Side-chain edits in a minibinder against an HPt domain

The starting design was a 68-residue minibinder that laid its first and fourth helices against a largely helical face of its target, an HPt domain-containing protein from Desulfosporosinus. All structures and binding outcomes here are predictions, with no measurements behind them.

Target sequence: MNFTCRYDLKGFSNELGLPLKDMADLFSELIKEIKGELLEARNVLETRNLESLKQINHNIKGISANYRILDLYEQSCQISNALKISCDNQTLQSLFDNLFLTFESAVQEIIAFFAHEGIDISQ

Starting binder sequence: SKVFSYKRFMSIFLSEDILKDYVDLAEEYVDEGGEKDVLLQKIRELLISKGVFPSKTLIFTVEKIVEN

Predicted structure:
Amino acid sequence: MNFTCRYDLKGFSNELGLPLKDMADLFSELIKEIKGELLEARNVLETRNLESLKQINHNIKGISANYRILDLYEQSCQISNALKISCDNQTLQSLFDNLFLTFESAVQEIIAFFAHEGIDISQ
Amino acid sequence: SKVFSYKRFMSIFLSEDILKDYVDLAEEYVDEGGEKDVLLQKIRELLISKGVFPSKTLIFTVEKIVEN
């Protein structure tokens, strides 16, 4: 059976010198951290707290870049640009909704990769 | 070997000037047999002092490398 993942997690494991079991724990922590940031963004969007949104997006952007979740990184860059121009709330809501959908898709890819390697990281 | 692993990991994530200070901390830890939690806190403080966000994921990754 052919398996593909859009993130090169095996190559990254080799670069770090960590076995896949440790990589699974690492990415489980990544998933928890980004999910927490996205849920907080949902809360602060209701009050239009732009400074909090900037901080939340900055954190997601940094984690995504460091761990090579590049589609998430690219969308967080779009949000950075939107925040610089203080775009309307409907646009910000749409951008964060897309970020959340991309995150959920990334989570499924990461879970599937580790499941293919015999490691369960769900929840 | 552990100092080599510490150095390789952080070169992926850190600029050269931060990496140098990180390696100094890692060498001290290896040579003196210090406490892991003390090392992790010193690394967190180094990152903050250099303007780098010390995400929970990044600190957790350092912890995993130290444990190997």

From the binder's first helix, Phe9, Ile12 and Phe13 gathered around target Leu16. Along the fourth, Thr57 and Thr61 hydrogen-bonded to target Tyr67, Thr57 also engaged target Glu33, and Lys64 formed salt bridges with target Asp22 and Asp25. Each step was made on, and compared with, the best design so far, called the parent sequence.

The first step, phenylalanine 53 to tryptophan, was predicted to leave binding about the same. In this binder loop, either ring rested against target Asn59, so the larger one found no new partner. The parent sequence kept phenylalanine.

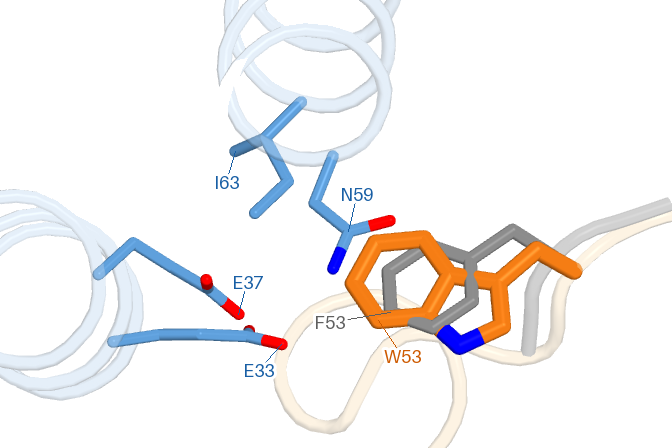
Phenylalanine 53 to tryptophan, with the old side chain in gray, the new in orange, and target Glu33, Glu37, Asn59 and Ile63 in blue. These views use one predicted model apiece and draw its polar contacts as dashes; a bond that most other predictions lack is treated as absent in the text.

Changing lysine 56 to isoleucine and leucine 58 to glutamine was predicted to diminish binding sharply. At the start of the fourth helix, Lys56 had lain against target Glu33 and bonded to it through the binder backbone, while Leu58 only grazed target Tyr67. The variant could not be placed reliably on the target, and neither edit could be blamed alone.

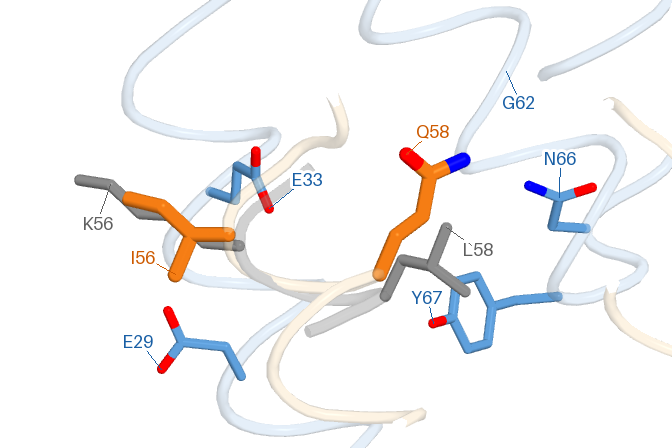
Lysine 56 to isoleucine and leucine 58 to glutamine, near target Glu29, Glu33 and Tyr67.

Threonine 61 to leucine was also predicted to diminish binding greatly. Threonine had both touched target Leu26 and hydrogen-bonded to target Tyr67. No dependable complex emerged, but leucine is bulkier and has no hydroxyl, which suggests that this site suited a small polar group.

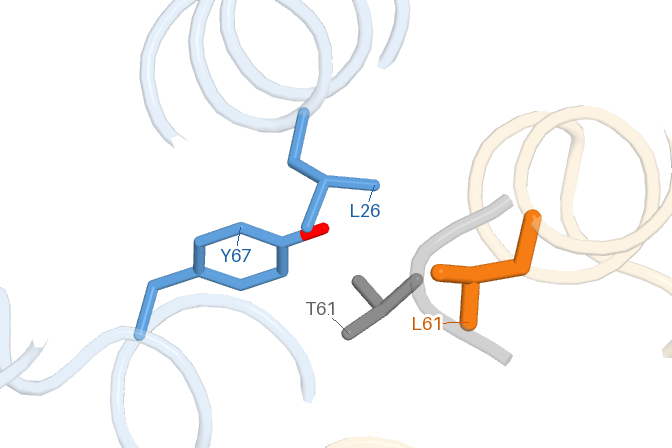
Threonine 61 to leucine, beside target Leu26 and Tyr67.

Together, arginine 8 to lysine and threonine 57 to asparagine were predicted to diminish binding severely. Arg8 had bonded to the backbone of target Glu15, and Thr57 had nestled among target Leu30, Glu33 and Tyr67. The new arrangement was too uncertain to show which contacts survived.

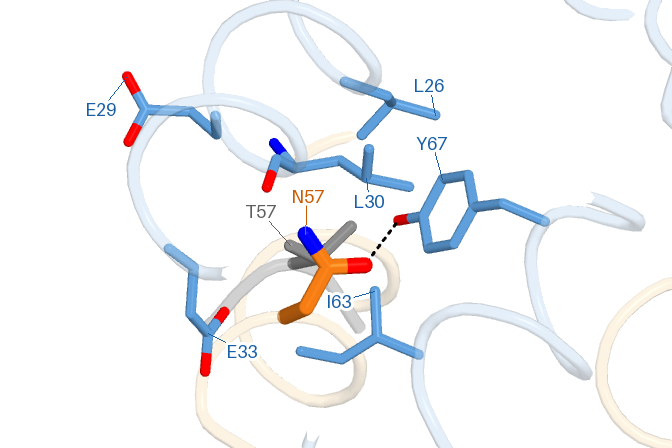
Threonine 57 to asparagine, among target Leu30, Glu33 and Tyr67.

The next step paired phenylalanine 53 to lysine with threonine 57 to leucine and was predicted to diminish binding. It removed both the ring beside target Asn59 and the hydroxyl bonded to target Glu33. Either loss may have mattered, but again there was no trustworthy model to inspect. The starting design remained the parent sequence.

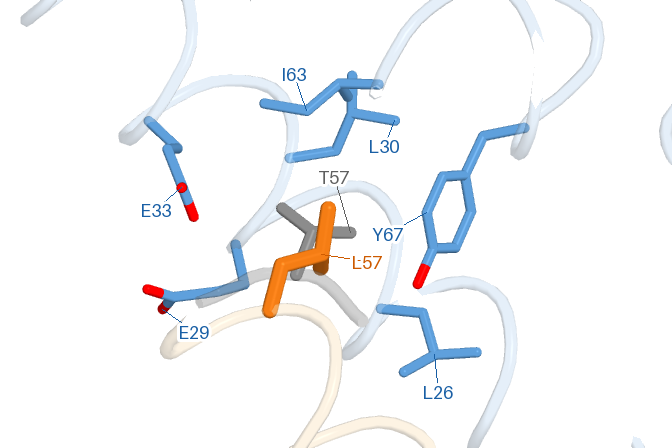
Threonine 57 to leucine, among target Leu30, Glu33, Ile63 and Tyr67.

Phenylalanine 60 to leucine was predicted to boost binding and was carried forward. The ring on the fourth helix had spanned target Asp25, Leu26 and Glu29. Leucine kept only the latter two, and binder Lys56 gained a contact with Glu29. A smaller aliphatic group plausibly fitted better over a hydrophobic spot flanked by acids, even though binder Arg8 and Asn68 lost hydrogen bonds elsewhere.

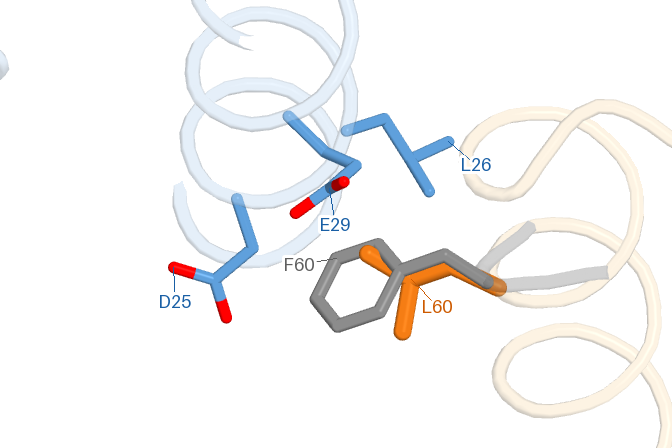
Phenylalanine 60 to leucine, facing target Asp25, Leu26 and Glu29.

Combining leucine 60 to tyrosine with isoleucine 65 to valine was predicted to diminish binding, and both were dropped. Tyrosine reached target Asp25 as phenylalanine had, while binder Lys64 ceased to lean on that residue. Valine settled against target Leu18, which isoleucine had merely brushed. The result was consistent with a large ring being awkward at position 60, although the edits were not separated.

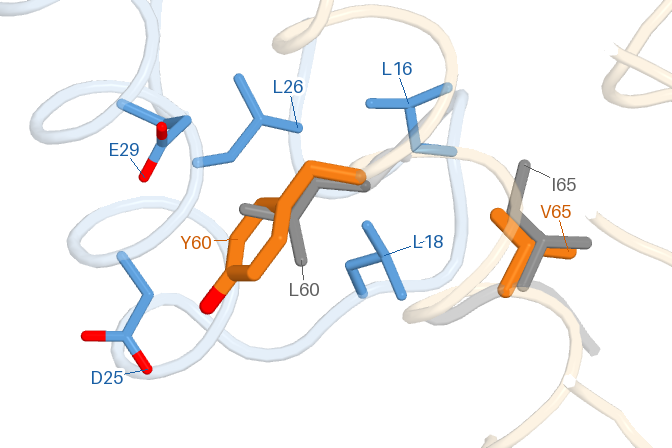
Leucine 60 to tyrosine and isoleucine 65 to valine, with target Leu18, Asp25, Leu26 and Glu29.

Isoleucine 12 to lysine, made alongside leucine 60 to histidine, was predicted to diminish binding, so the parent sequence stood. Lys12 turned a simple contact with target Glu15 into a salt bridge, and His60 added a hydrogen bond to target Glu29. However, Lys12 also approached the like-charged target Arg68, and binder Phe13 lost its hold on target Leu16 and Tyr67. Repulsion and lost hydrophobic contact may have outweighed the new polar bonds.

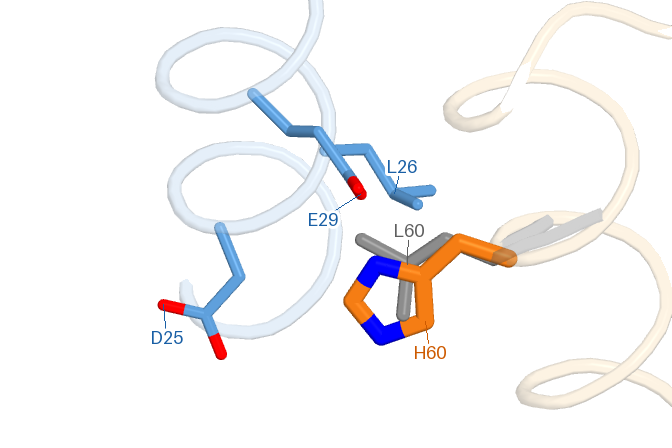
Leucine 60 to histidine, facing target Asp25, Leu26 and Glu29.

Changing isoleucine 43 to valine and lysine 56 to serine was predicted to boost binding, and both entered the parent sequence. Position 43, in the third helix, had no lasting contact with the target before or after. Ser56 kept the backbone bond to target Glu33 and added side-chain hydrogen bonds to Glu29 and Glu33, while binder Ser55 left target Ile63 and also bonded to Glu33. This network seemed the likelier source of the gain, though an effect of Val43 on the fold could not be excluded.

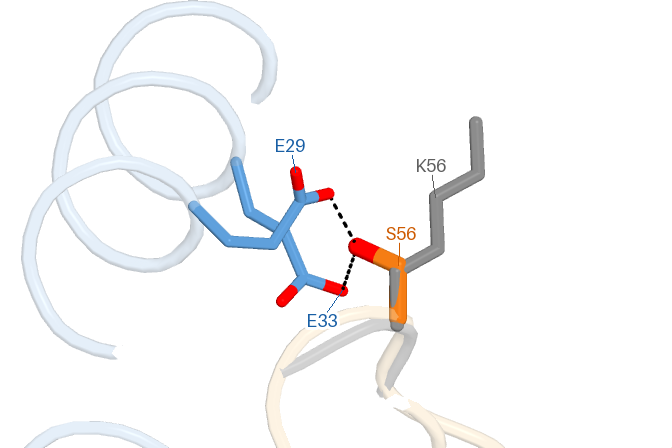
Lysine 56 to serine, beside target Glu29 and Glu33.

Threonine 57 to asparagine, now made alone, was predicted to diminish binding sharply. Threonine's hydroxyl had bonded to target Glu33 and the backbone of Leu30. Asparagine's side chain bonded instead to target Tyr67 and the backbone of Leu26. The binder's backbone bonds persisted, so the particular geometry of the hydroxyl appeared to matter more than polarity alone.

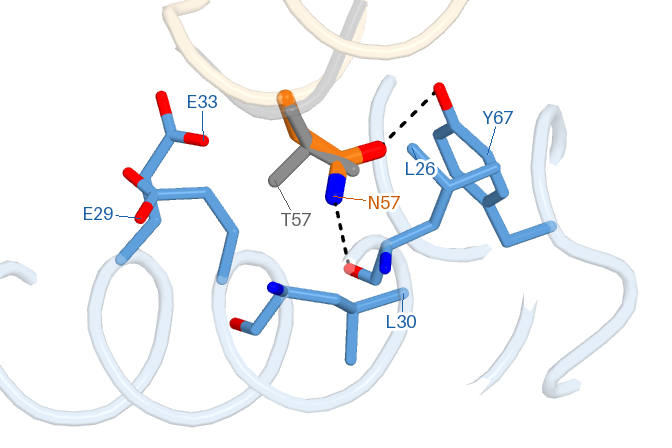
Threonine 57 to asparagine, with target Leu26, Leu30, Glu33 and Tyr67.

Two loop edits, phenylalanine 53 to lysine and serine 55 to lysine, were predicted to diminish binding greatly and were not kept. Lys53 traded contacts with target Asn59 and Ile63 for a salt bridge to Glu37. Lys55 lost serine's bond to target Glu33 and scarcely reached Glu29, while binder Ser56 lost its bonds to both. The salt bridge apparently could not repay the disrupted network.

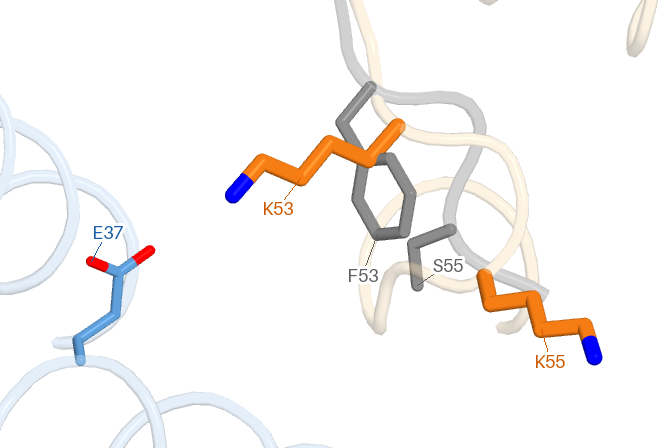
Phenylalanine 53 to lysine and serine 55 to lysine, with target Glu37 and the old binder overlaid on the new pose.

In the first helix, phenylalanine 9 to lysine was predicted to boost binding strongly, and it joined the parent sequence. Lysine still lay against target Leu16 and added a hydrogen bond to its backbone. Its hydrocarbon stem could stand in for the ring, while its positive tip probably suited this acidic face better.

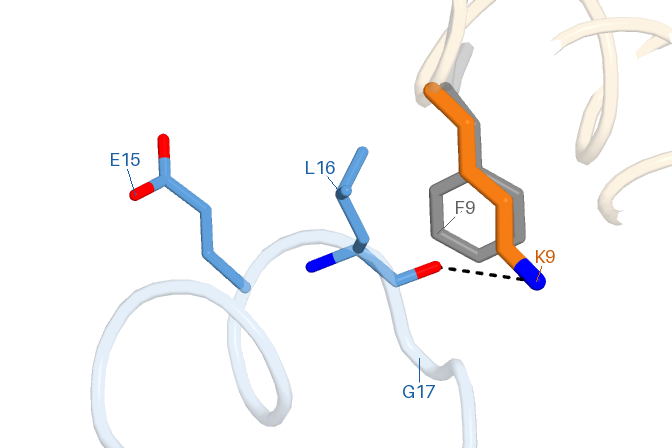
Phenylalanine 9 to lysine, beside target Glu15, Leu16 and Gly17.

Lysine 9 to arginine was predicted to make little difference to binding, so lysine stayed. Arginine touched target Leu16 without the backbone bond, and binder Asn68 switched its hydrogen bond from target Gly17 to Asp22. A long, positively charged side chain may therefore have counted for more than lysine's particular bond.

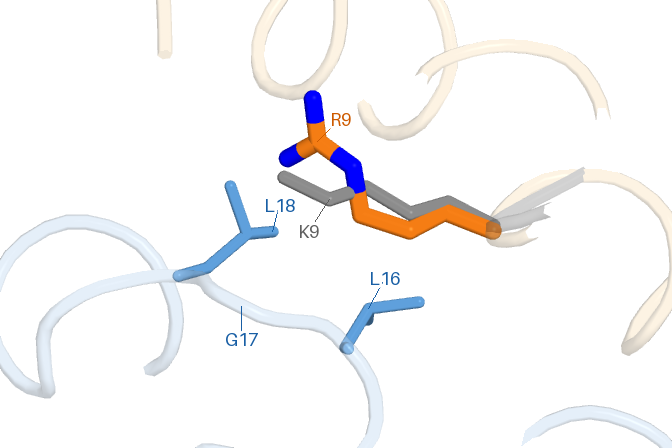
Lysine 9 to arginine, beside target Leu16, Gly17 and Leu18.

Changing threonine 57 to isoleucine was predicted to diminish binding. Isoleucine extended the contacts to target Leu26, Glu29 and Ile63 and kept the backbone bond to Glu33, but forfeited the hydroxyl's bonds and the backbone bond to Tyr67. Broader hydrophobic contact seemed an inadequate substitute.

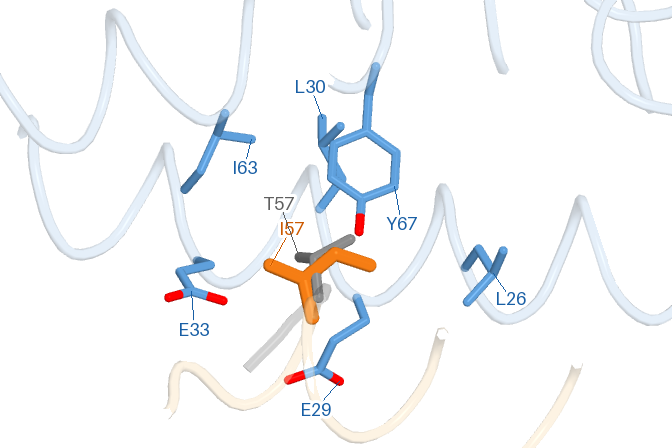
Threonine 57 to isoleucine, among target Leu26, Leu30, Glu33, Ile63 and Tyr67.

With phenylalanine 53 to histidine, predicted binding was essentially unchanged, and the parent sequence was retained. Histidine rested on target Asn59 as the other rings had, suggesting a site tolerant of ring size and polarity.

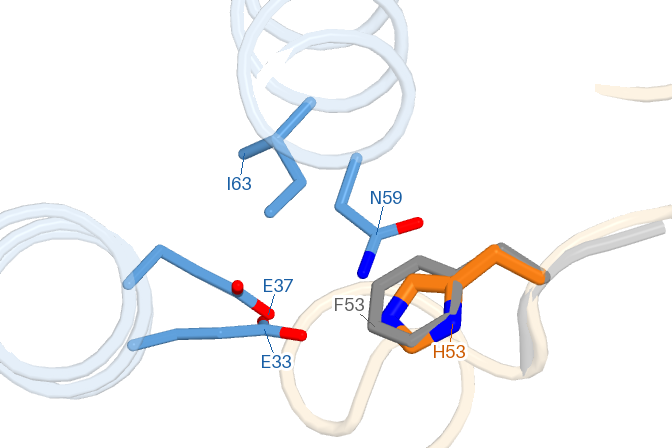
Phenylalanine 53 to histidine, near target Asn59 and Ile63.

Threonine 57 to methionine was predicted to diminish binding severely. Methionine touched target Leu26, Glu29, Leu30 and Tyr67 but preserved none of threonine's hydrogen bonds, even the one isoleucine had kept, which may explain the larger penalty. Binder Glu67 also came near the like-charged target Asp22.

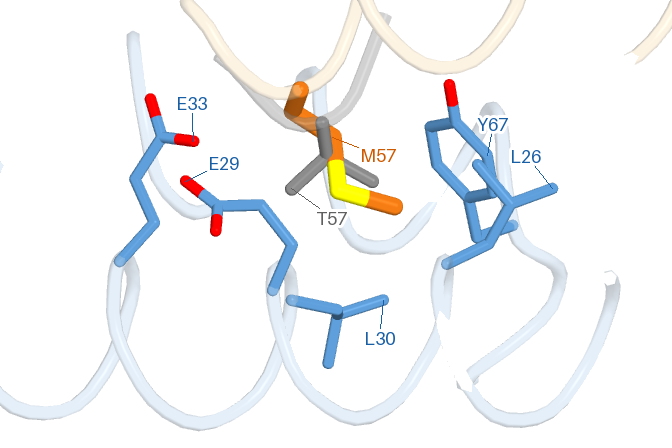
Threonine 57 to methionine, among target Leu26, Leu30, Glu33 and Tyr67.

The best design overall carried phenylalanine 9 to lysine, isoleucine 43 to valine, lysine 56 to serine and phenylalanine 60 to leucine. Its interface was modelled with confidence, and the edits together were predicted to boost binding greatly over the start.

Final binder sequence: SKVFSYKRKMSIFLSEDILKDYVDLAEEYVDEGGEKDVLLQKVRELLISKGVFPSSTLILTVEKIVEN

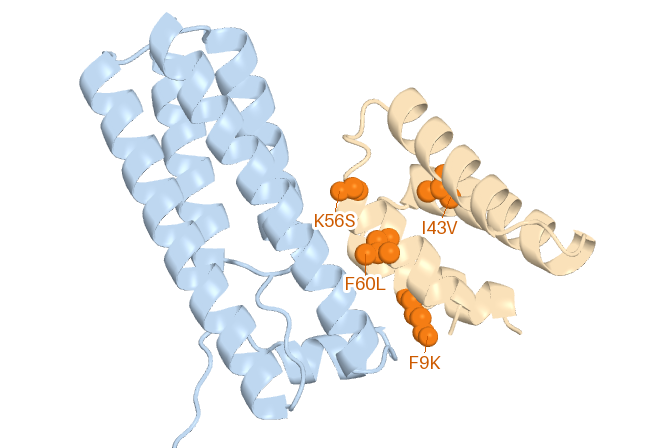
The final complex, with the target in pale blue, the binder in pale orange and side chains that differ from the start as orange spheres.

For this target, the predictions favored small hydroxyl side chains around target Glu29, Glu33 and Tyr67: binder Thr57 and Thr61 most clearly, and probably Ser55 and Ser56. They preferred leucine at binder position 60, over target Leu26, and lysine or arginine at position 9, beside target Leu16, while position 53 accepted each ring tried. Hydrophobic Ile12 and Phe13, and Lys64 with its bridges to target Asp22 and Asp25, also supported the modelled interface, though none was varied alone. The predictions argued against replacing either threonine with something larger and, less directly, against a large ring at position 60 or new salt bridges that came at the expense of existing contacts.